User: I have a starting antibody Fv design against a multi-ubiquitin domain-containing protein from Actinomycetes, possibly just one domain of it.

Target: MEAELARRPSGIPVTVNGQRVDLPDREVTGLEIKKAAVQQGVAIEVGFQLSVREGQRYRVIGDGDPIRVHPKQEFIAVAPDDNS

Starting design: VH: QVQLVESGGGVVRPGRSLRLSCAASGFTFSSYEMNWVRQAPGKGLEWVAWISYDGYEKYYRDSVKGRFTISRDDSKNTLYLQMNSLRTEDTAVYYCARDHIVKIDKFNSTAGMDVWGLGTTVTVSS VL: DIVMTQSPLSLSVTPGEPASISCRSSQSLLLFGIVYLLDWYLQKPGHSPQLLIYLASNRASGVPDRFSGSGSGTEYTLKISRVEAEDVGVYYCMQSLQEPLTFGQGTKLEIK

Computed backbone of the complex, before any changes:
């Protein structure tokens, strides 16, 4: 039990596309979230559009936009439309 | 009938405070995200603030951040806007508005504001 | 902030004739690669705004089928196939992709 707790990665657990991602800080940018997700094995690219679920609303987060994160927050990253 | 009715507007001097209320009826208030939107005399619409259905998330336009606080009391089916340090540029009709809940692909989400109140007038003048 | 730009800012239309209002956003309003978070509202004289169109092209409940919305990316259009006297008022587009939510300047529609 003690050894298992000591092995846990530090950070704030969120989800990206339903997969757990541990974030290093409470305040991060959209790009940092995507990079952390890629590093932790989520099948996305850093060029994908990131959004966060807040209540029942999805809000798009730009690469440089700061966001305050909290545990169990849900993020969706989807390939952008190249010909919009 | 689904209805939103604002109250608490008035005429005040700059630097003073007002609290607006928005009474909801005819729907499950606790299930909906809510907005405040304002309209200065002769001008267009301007979004002011938003609160999630559970009250946990709140967002404000920059010009009111730190001065205005959005809140809700689901036991009273009421949305609030506390407006401190009022300025002449805050003069407007204030509407509360309910987020429109829709399904996008497999997700419940929101798109627009489908129910609006009647508005309450705030005038800030010396 | 996403800037919403409407044109024209006013128009006068003969009853029974079509009308068209444009809205341009400073960036794409695409969400999930499948929908555009662009709404249209009508504010009739002396009234609160009412939702006409959501997700760029869906009519809200109770909105007549002479109203239609279209567009993608950064350019959106509201069309009224046959303008009626009850259609007078100010039309606003709005984006809800990012905070702050932002409206266009409004387009005043009058009857000739």
């Amino acid at each position: 039990m003690e050894a298992e707790l000591a092995r846990r990665p530090s950070g704030i657990p969120v989800t990206v596309n339903g997969q757990r991602v541990d974030l290093p800080d409470r305040e991060v940018t959209g790009l940092e979230i995507k990079k952390a997700a890629v590093q932790q094995g989520v099948a996305i690219e850093v060029g994908f559009q990131l959004s966060v679920r807040e209540g029942q609303r999805y809000r798009v987060i730009g690469d440089g936009d700061p966001i305050r994160v909290h545990p169990k927050q849900e993020f969706i990253a989807v390939a952008p439309d190249d010909n919009s | 009938q689904v209805q939103l009715v604002e109250s608490g507007g008035g005429v005040v001097r700059p630097g003073r405070s007002l609290r607006l209320s928005c009474a909801a009826s005819g729907f499950t208030f606790s299930s909906y995200e809510m907005n405040w939107v304002r309209q200065a005399p002769g001008k267009g619409l301007e979004w002011v603030a938003w609160i999630s259905y559970d009250g946990y998330e709140k967002y404000y336009r920059d010009s009111v951040k730190g001065r205005f606080t959005i809140s809700r009391d689901d036991s009273k089916n009421t949305l609030y806007l506390q407006m401190n340090s009022l300025r002449t540029e805050d003069t407007a009709v204030y509407y509360c508005a309910r987020d429109h809940i829709v399904k996008i692909d497999k997700f419940n989400s929101t798109a627009g504001m489908d129910v609006w109140g009647l508005g309450t007038t705030v005038t800030v003048s010396s | 902030d996403i800037v919403m730009t409407q044109s024209p800012l006013s128009l006068s239309v003969t009853p029974g004739e079509p009308a068209s209002i444009s809205c341009r956003s400073s960036q794409s309003l695409l969400l999930f690669g499948i929908v555009y978070l662009l709404d249209w509202y009508l504010q009739k004289p002396g009234h609160s705004p009412q939702l006409l169109i959501y997700l760029a092209s869906n009519r809200a409940s109770g909105v007549p089928d002479r109203f239609s919305g279209s567009g993608s990316g950064t350019e959106y259009t509201l069309k009224i196939s046959r303008v009626e006297a009850e259609d007078v008022g100010v039309y606003y587009c709005m984006q809800s992709l990012q905070e702050p939510l932002t409206f266009g300047q409004g387009t005043k529609l009058e009857i000739k």

How does the antibody sit on the target?

Model: It lies across the target's strands and the loop containing G55 and Q56. All structures and binding effects here are computed predictions, not experimental measurements. Numbering runs sequentially along each chain, without an antibody scheme.

Heavy-chain E33 and Y53 meet that loop, while heavy-chain W50, E57 and Y59 gather around target E54. Heavy-chain F107 and light-chain L31 and F32 rest against target Y58. Light-chain L97 pairs backbones with target V60, and light-chain E99 forms salt bridges with target R57 and R59.

User: What does heavy-chain E57Y do?

Model: Predicted affinity is much higher, and this design becomes the current lead. In CDR-H2, the glutamate hydrogen-bonds to target H70 but puts a negative charge beside target E54. Tyrosine gives up that bond and still lies against E54, so relief of charge repulsion is the likely benefit.

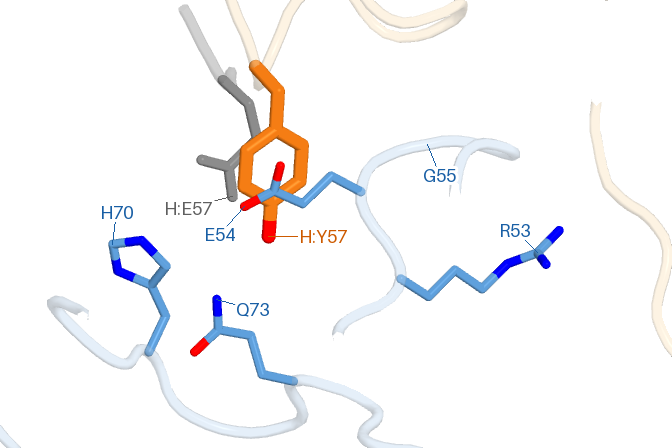
Heavy-chain E57Y near target E54 and H70, with the old side chain gray, the new one orange and target residues blue. The close-ups each come from a single predicted structure, whose polar contacts are dashed; the text follows the consensus of the predictions, so the two can differ.

User: And heavy-chain T110A?

Model: It is predicted to impair binding relative to the current lead. This CDR-H3 residue keeps its backbone hydrogen bond with target Q56, but its packing shifts from Q56 to R57. Heavy-chain Y53 and S109 also lose contacts with Q56. New hydrogen bonds to target R57 and H70 apparently do not make up for a looser hold on the loop.

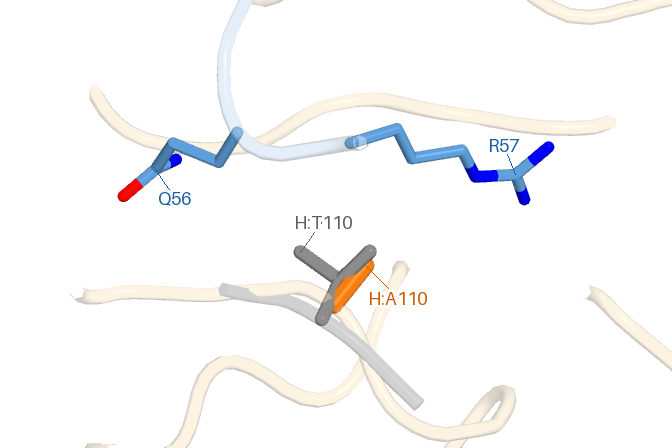
Heavy-chain T110A with target Q56 and R57.

User: What about heavy-chain S31A?

Model: Predicted affinity is essentially unchanged, so the current lead stays. This CDR-H1 position bonds to target Q56 through its backbone, which alanine does equally well.

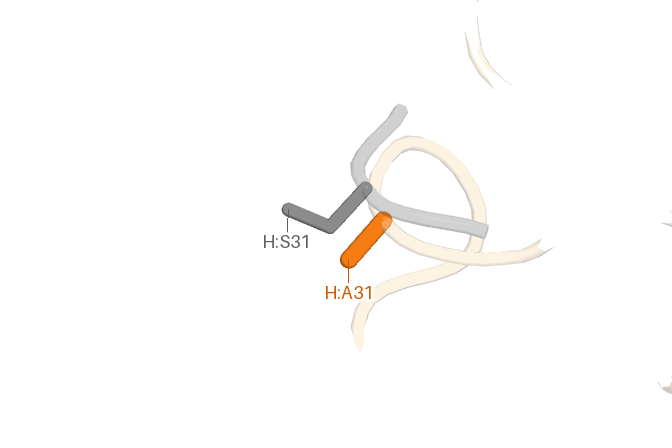
Heavy-chain S31A, with no target residue near enough to be shown.

User: How does light-chain F32Y fare?

Model: Predicted affinity is much lower. The CDR-L1 phenylalanine nestles against target Y58 and I76, with its backbone bonded to Q49. The tyrosine design cannot be placed reliably, so its contacts are unknown. An added hydroxyl may be hard to accommodate in this hydrophobic patch.

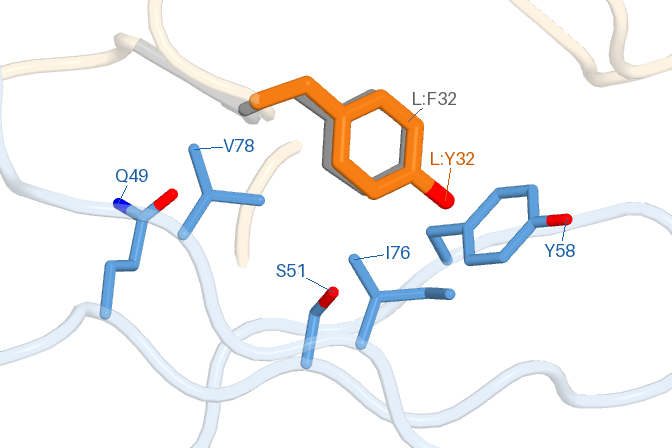
Light-chain F32Y among target Q49, Y58 and I76.

User: What happens with heavy-chain Y53H?

Model: Predicted binding stays about level, and the edit is not kept. The CDR-H2 tyrosine covers target G55 and Q56, whereas histidine covers only G55. A smaller ring seems sufficient here.

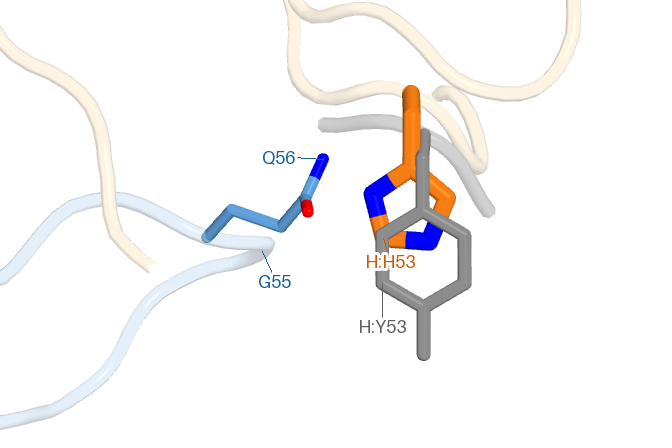
Heavy-chain Y53H beside target G55 and Q56.

User: And heavy-chain N108V?

Model: It makes little difference to predicted affinity, and the current lead stands. The backbone hydrogen bond from this CDR-H3 position to target R53 disappears, and valine only grazes R53, Q56 and Y58. That bond appears dispensable.

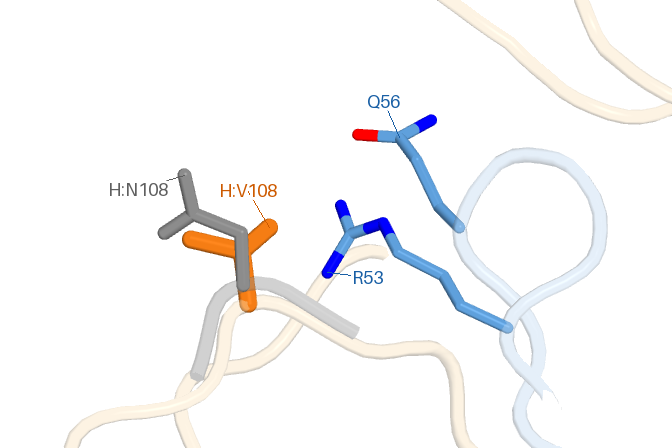
Heavy-chain N108V near target R53 and Q56.

User: What is the effect of light-chain L31H?

Model: It is predicted to impair binding severely. Both side chains lie against target Y58, and elsewhere heavy-chain S109 loses a hydrogen bond to the target Q56 backbone. These contacts do not explain so large a drop, though polar histidine may suit the aromatic surface less well than leucine.

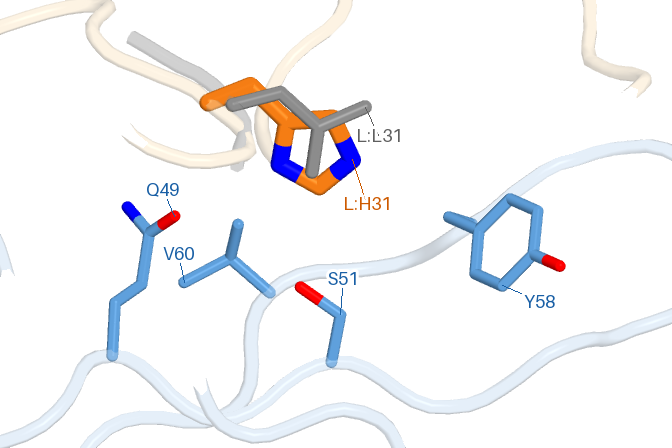
Light-chain L31H with target Q49, Y58 and V60.

User: What about heavy-chain Y57F + light-chain L30Y?

Model: This design has lower predicted affinity than the current lead. Heavy-chain F57 still rests on target E54. Light-chain Y30 keeps the backbone bond to target Q49 and adds contact with D81, while heavy-chain S109 loses its bond to target Q56. The missing hydroxyl or the added bulk could be responsible, but the pairing cannot separate them.

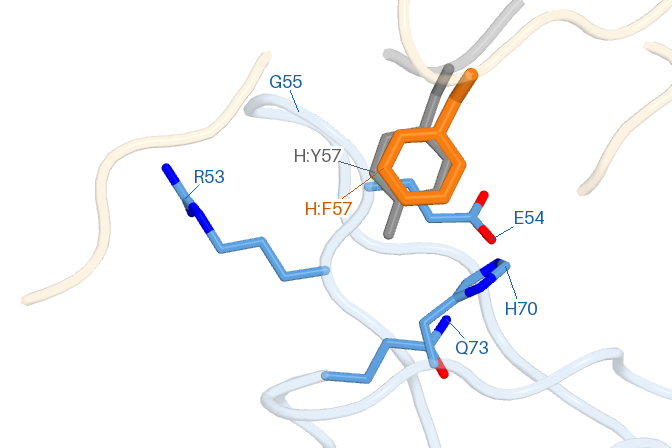
Heavy-chain Y57F near target E54 and H70.

User: How does heavy-chain E33V do?

Model: Predicted affinity is far lower. The CDR-H1 glutamate fits against target G55 and Q56, hydrogen-bonding to both the backbone and side chain of Q56. Valine's nonpolar side chain can form neither bond and scarcely reaches Q56 and R57, which probably explains the loss.

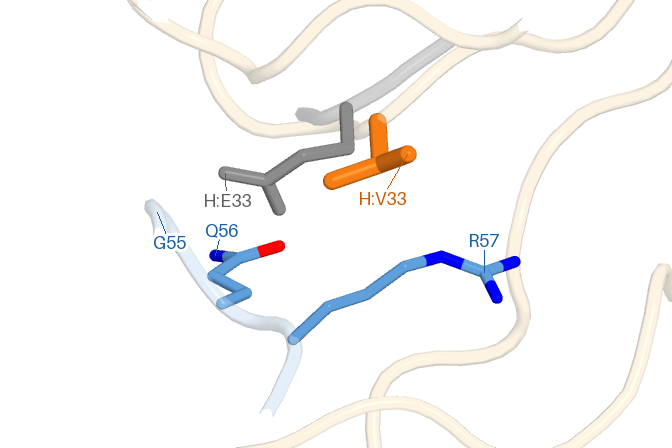
Heavy-chain E33V facing target G55, Q56 and R57.

User: And heavy-chain W50Y?

Model: The edit is predicted to impair binding. Tryptophan in CDR-H2 spans target E54 and R57, while tyrosine reaches only R57. Heavy-chain E33 also loses a hydrogen bond to target Q56, although heavy-chain N35 gains one to R57. The broader ring probably fills this space better.

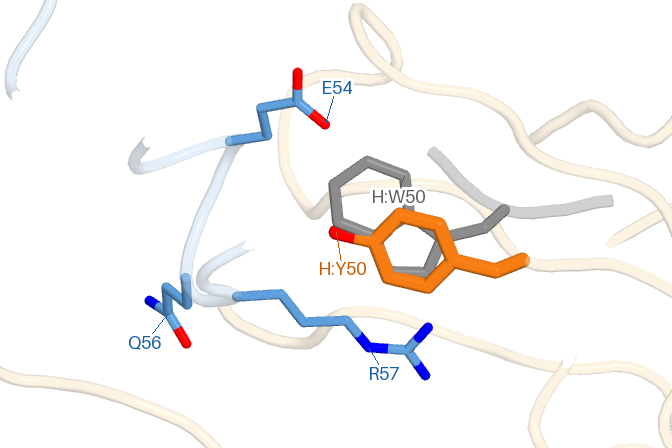
Heavy-chain W50Y with target E54, Q56 and R57.

User: What does heavy-chain Y53E do?

Model: It gives lower predicted affinity. Glutamate only brushes target G55 and Q56, where tyrosine sits snugly. Heavy-chain E33 and W50 lose contacts too, though hydrogen bonds appear elsewhere. Since histidine is tolerated, this position seems to prefer a ring over a flexible acid.

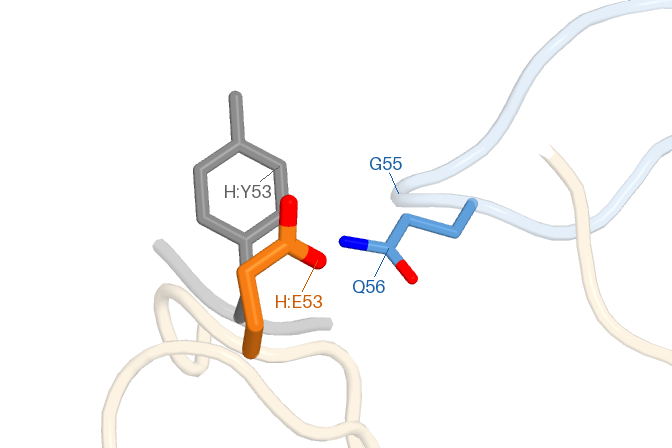
Heavy-chain Y53E beside target G55 and Q56.

User: What about light-chain E99H?

Model: Predicted affinity is about the same, so the edit is left out. Despite its salt bridges in the starting design, this CDR-L3 glutamate makes only glancing contact with target R57 and R59 in the current lead. Histidine likewise skims R57, so there may be little to lose.

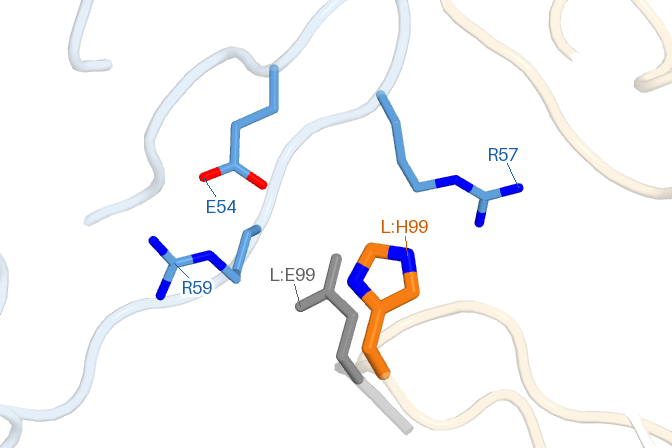
Light-chain E99H near target E54, R57 and R59.

User: How does heavy-chain E33D fare?

Model: It is predicted to improve binding, and joins heavy-chain E57Y in the current lead. Aspartate keeps the packing against target G55 and Q56 and the bond to the Q56 backbone, but drops the bond to its side chain. Heavy-chain T110 gains contact with target R57. However, heavy-chain D99 loses a salt bridge to R57, and heavy-chain S109 and T110 lose bonds to the Q56 backbone. The contacts alone do not explain the gain, though a shorter acid may hold the loop with less strain.

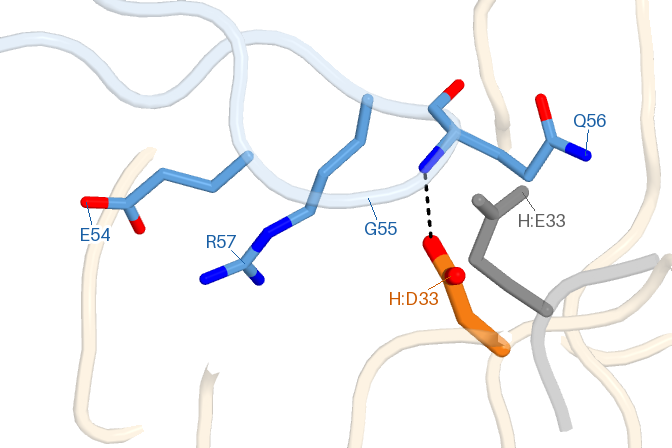
Heavy-chain E33D facing target G55, Q56 and R57.

User: And light-chain F32A?

Model: Predicted affinity is much lower than for the current lead. The backbone bond to target Q49 survives, but the packing against Y58 and I76 vanishes, and heavy-chain N108 and T110 lose contacts as well. Together with the tyrosine result, this suggests a need for a large, fully nonpolar side chain.

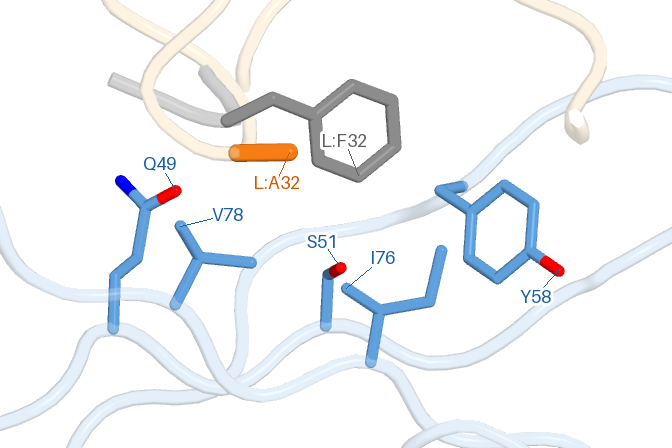
Light-chain F32A among target Q49, Y58 and I76.

User: What happens with heavy-chain D33H?

Model: It is predicted to impair binding greatly. Aspartate bonds to the target Q56 backbone, whereas the histidine design has no dependable modelled arrangement. A bulkier ring lacking the negative charge is plausibly a poor partner for that backbone.

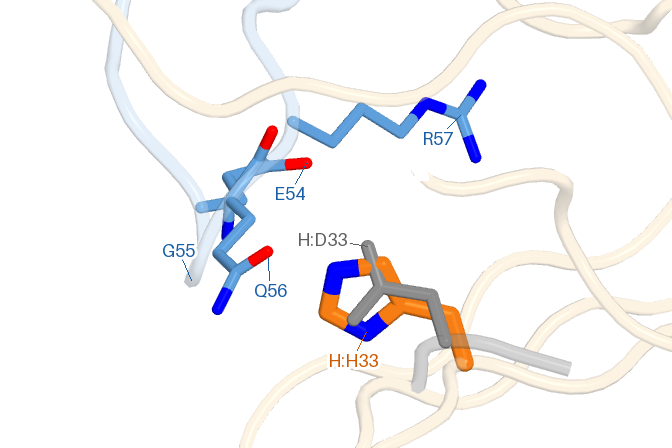
Heavy-chain D33H with target G55, Q56 and R57.

User: What about heavy-chain Y56S?

Model: Predicted binding holds roughly steady, and the current lead is retained. The CDR-H2 tyrosine leans on target H70, while serine makes no lasting contact with the target. That interaction seems to contribute little.

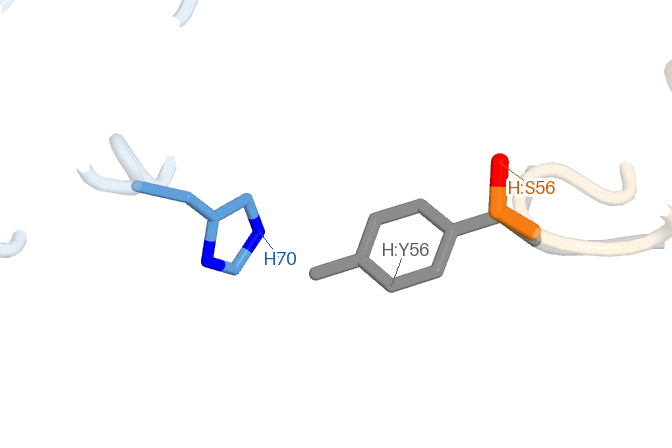
Heavy-chain Y56S near target H70.

User: And heavy-chain F107Y + light-chain L101Q?

Model: Predicted affinity is higher, and both edits enter the current lead. In CDR-H3, tyrosine lies against target Y58 and I76 just as phenylalanine does. In CDR-L3, glutamine lightly touches target R57, where leucine has no stable contact in the preceding lead. Heavy-chain Y57 gains packing with target H70, and heavy-chain S109 bonds to the target Y58 backbone. The interface may settle more closely, but neither edit can be credited alone.

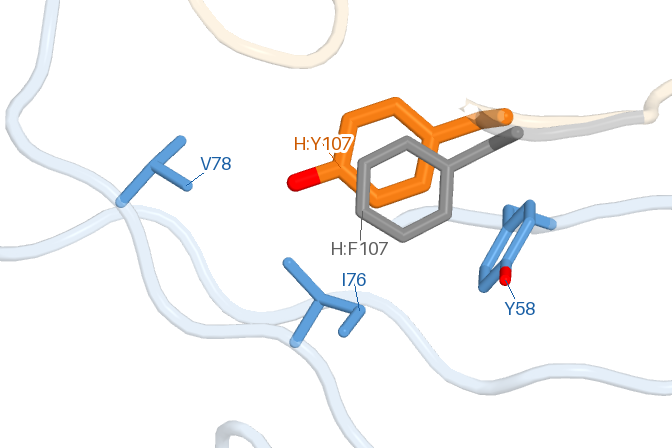
Heavy-chain F107Y beside target Y58, I76 and V78.

User: Which design ranks highest overall?

Model: The one carrying heavy-chain E33D + E57Y + F107Y and light-chain L101Q. Its predicted affinity is much higher than the starting design's, and its interface is modelled with confidence.

Its sequence is: VH: QVQLVESGGGVVRPGRSLRLSCAASGFTFSSYDMNWVRQAPGKGLEWVAWISYDGYYKYYRDSVKGRFTISRDDSKNTLYLQMNSLRTEDTAVYYCARDHIVKIDKYNSTAGMDVWGLGTTVTVSS VL: DIVMTQSPLSLSVTPGEPASISCRSSQSLLLFGIVYLLDWYLQKPGHSPQLLIYLASNRASGVPDRFSGSGSGTEYTLKISRVEAEDVGVYYCMQSLQEPQTFGQGTKLEIK

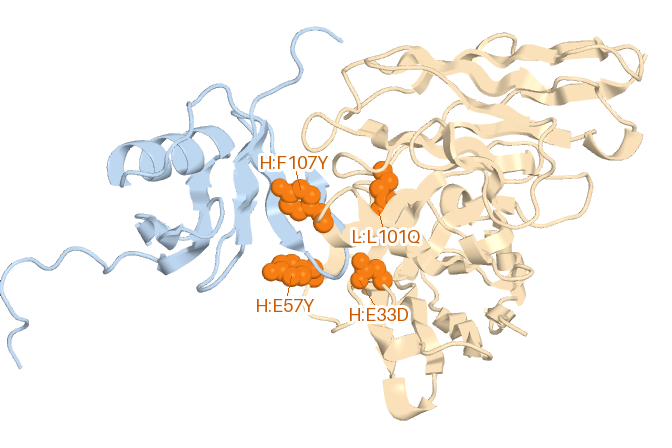
The whole final complex, with the target pale blue, the binder pale orange and side chains that differ from the start as orange spheres.

User: What does this target want from a binder?

Model: Around target Y58 and I76, the predictions favor nonpolar packing from light-chain L31 and F32, alongside an aromatic ring at heavy-chain 107. Tyrosine there is favored in combination with light-chain Q101.

At the target's G55 and Q56 loop, they favor an acid at heavy-chain 33, preferably aspartate, supported by a ring at heavy-chain 53 and threonine at heavy-chain 110. Beside target E54, they favor tryptophan at heavy-chain 50 and an uncharged aromatic, tyrosine, at heavy-chain 57. Heavy-chain 31, 56 and 108 and light-chain 99 tolerate the replacements tried.

The predictions argue against acids at heavy-chain 53 or 57, valine or histidine at heavy-chain 33, and smaller side chains at heavy-chain 50 or 110. They strongly disfavor adding polarity at light-chain 31 or 32, or removing the ring of light-chain F32.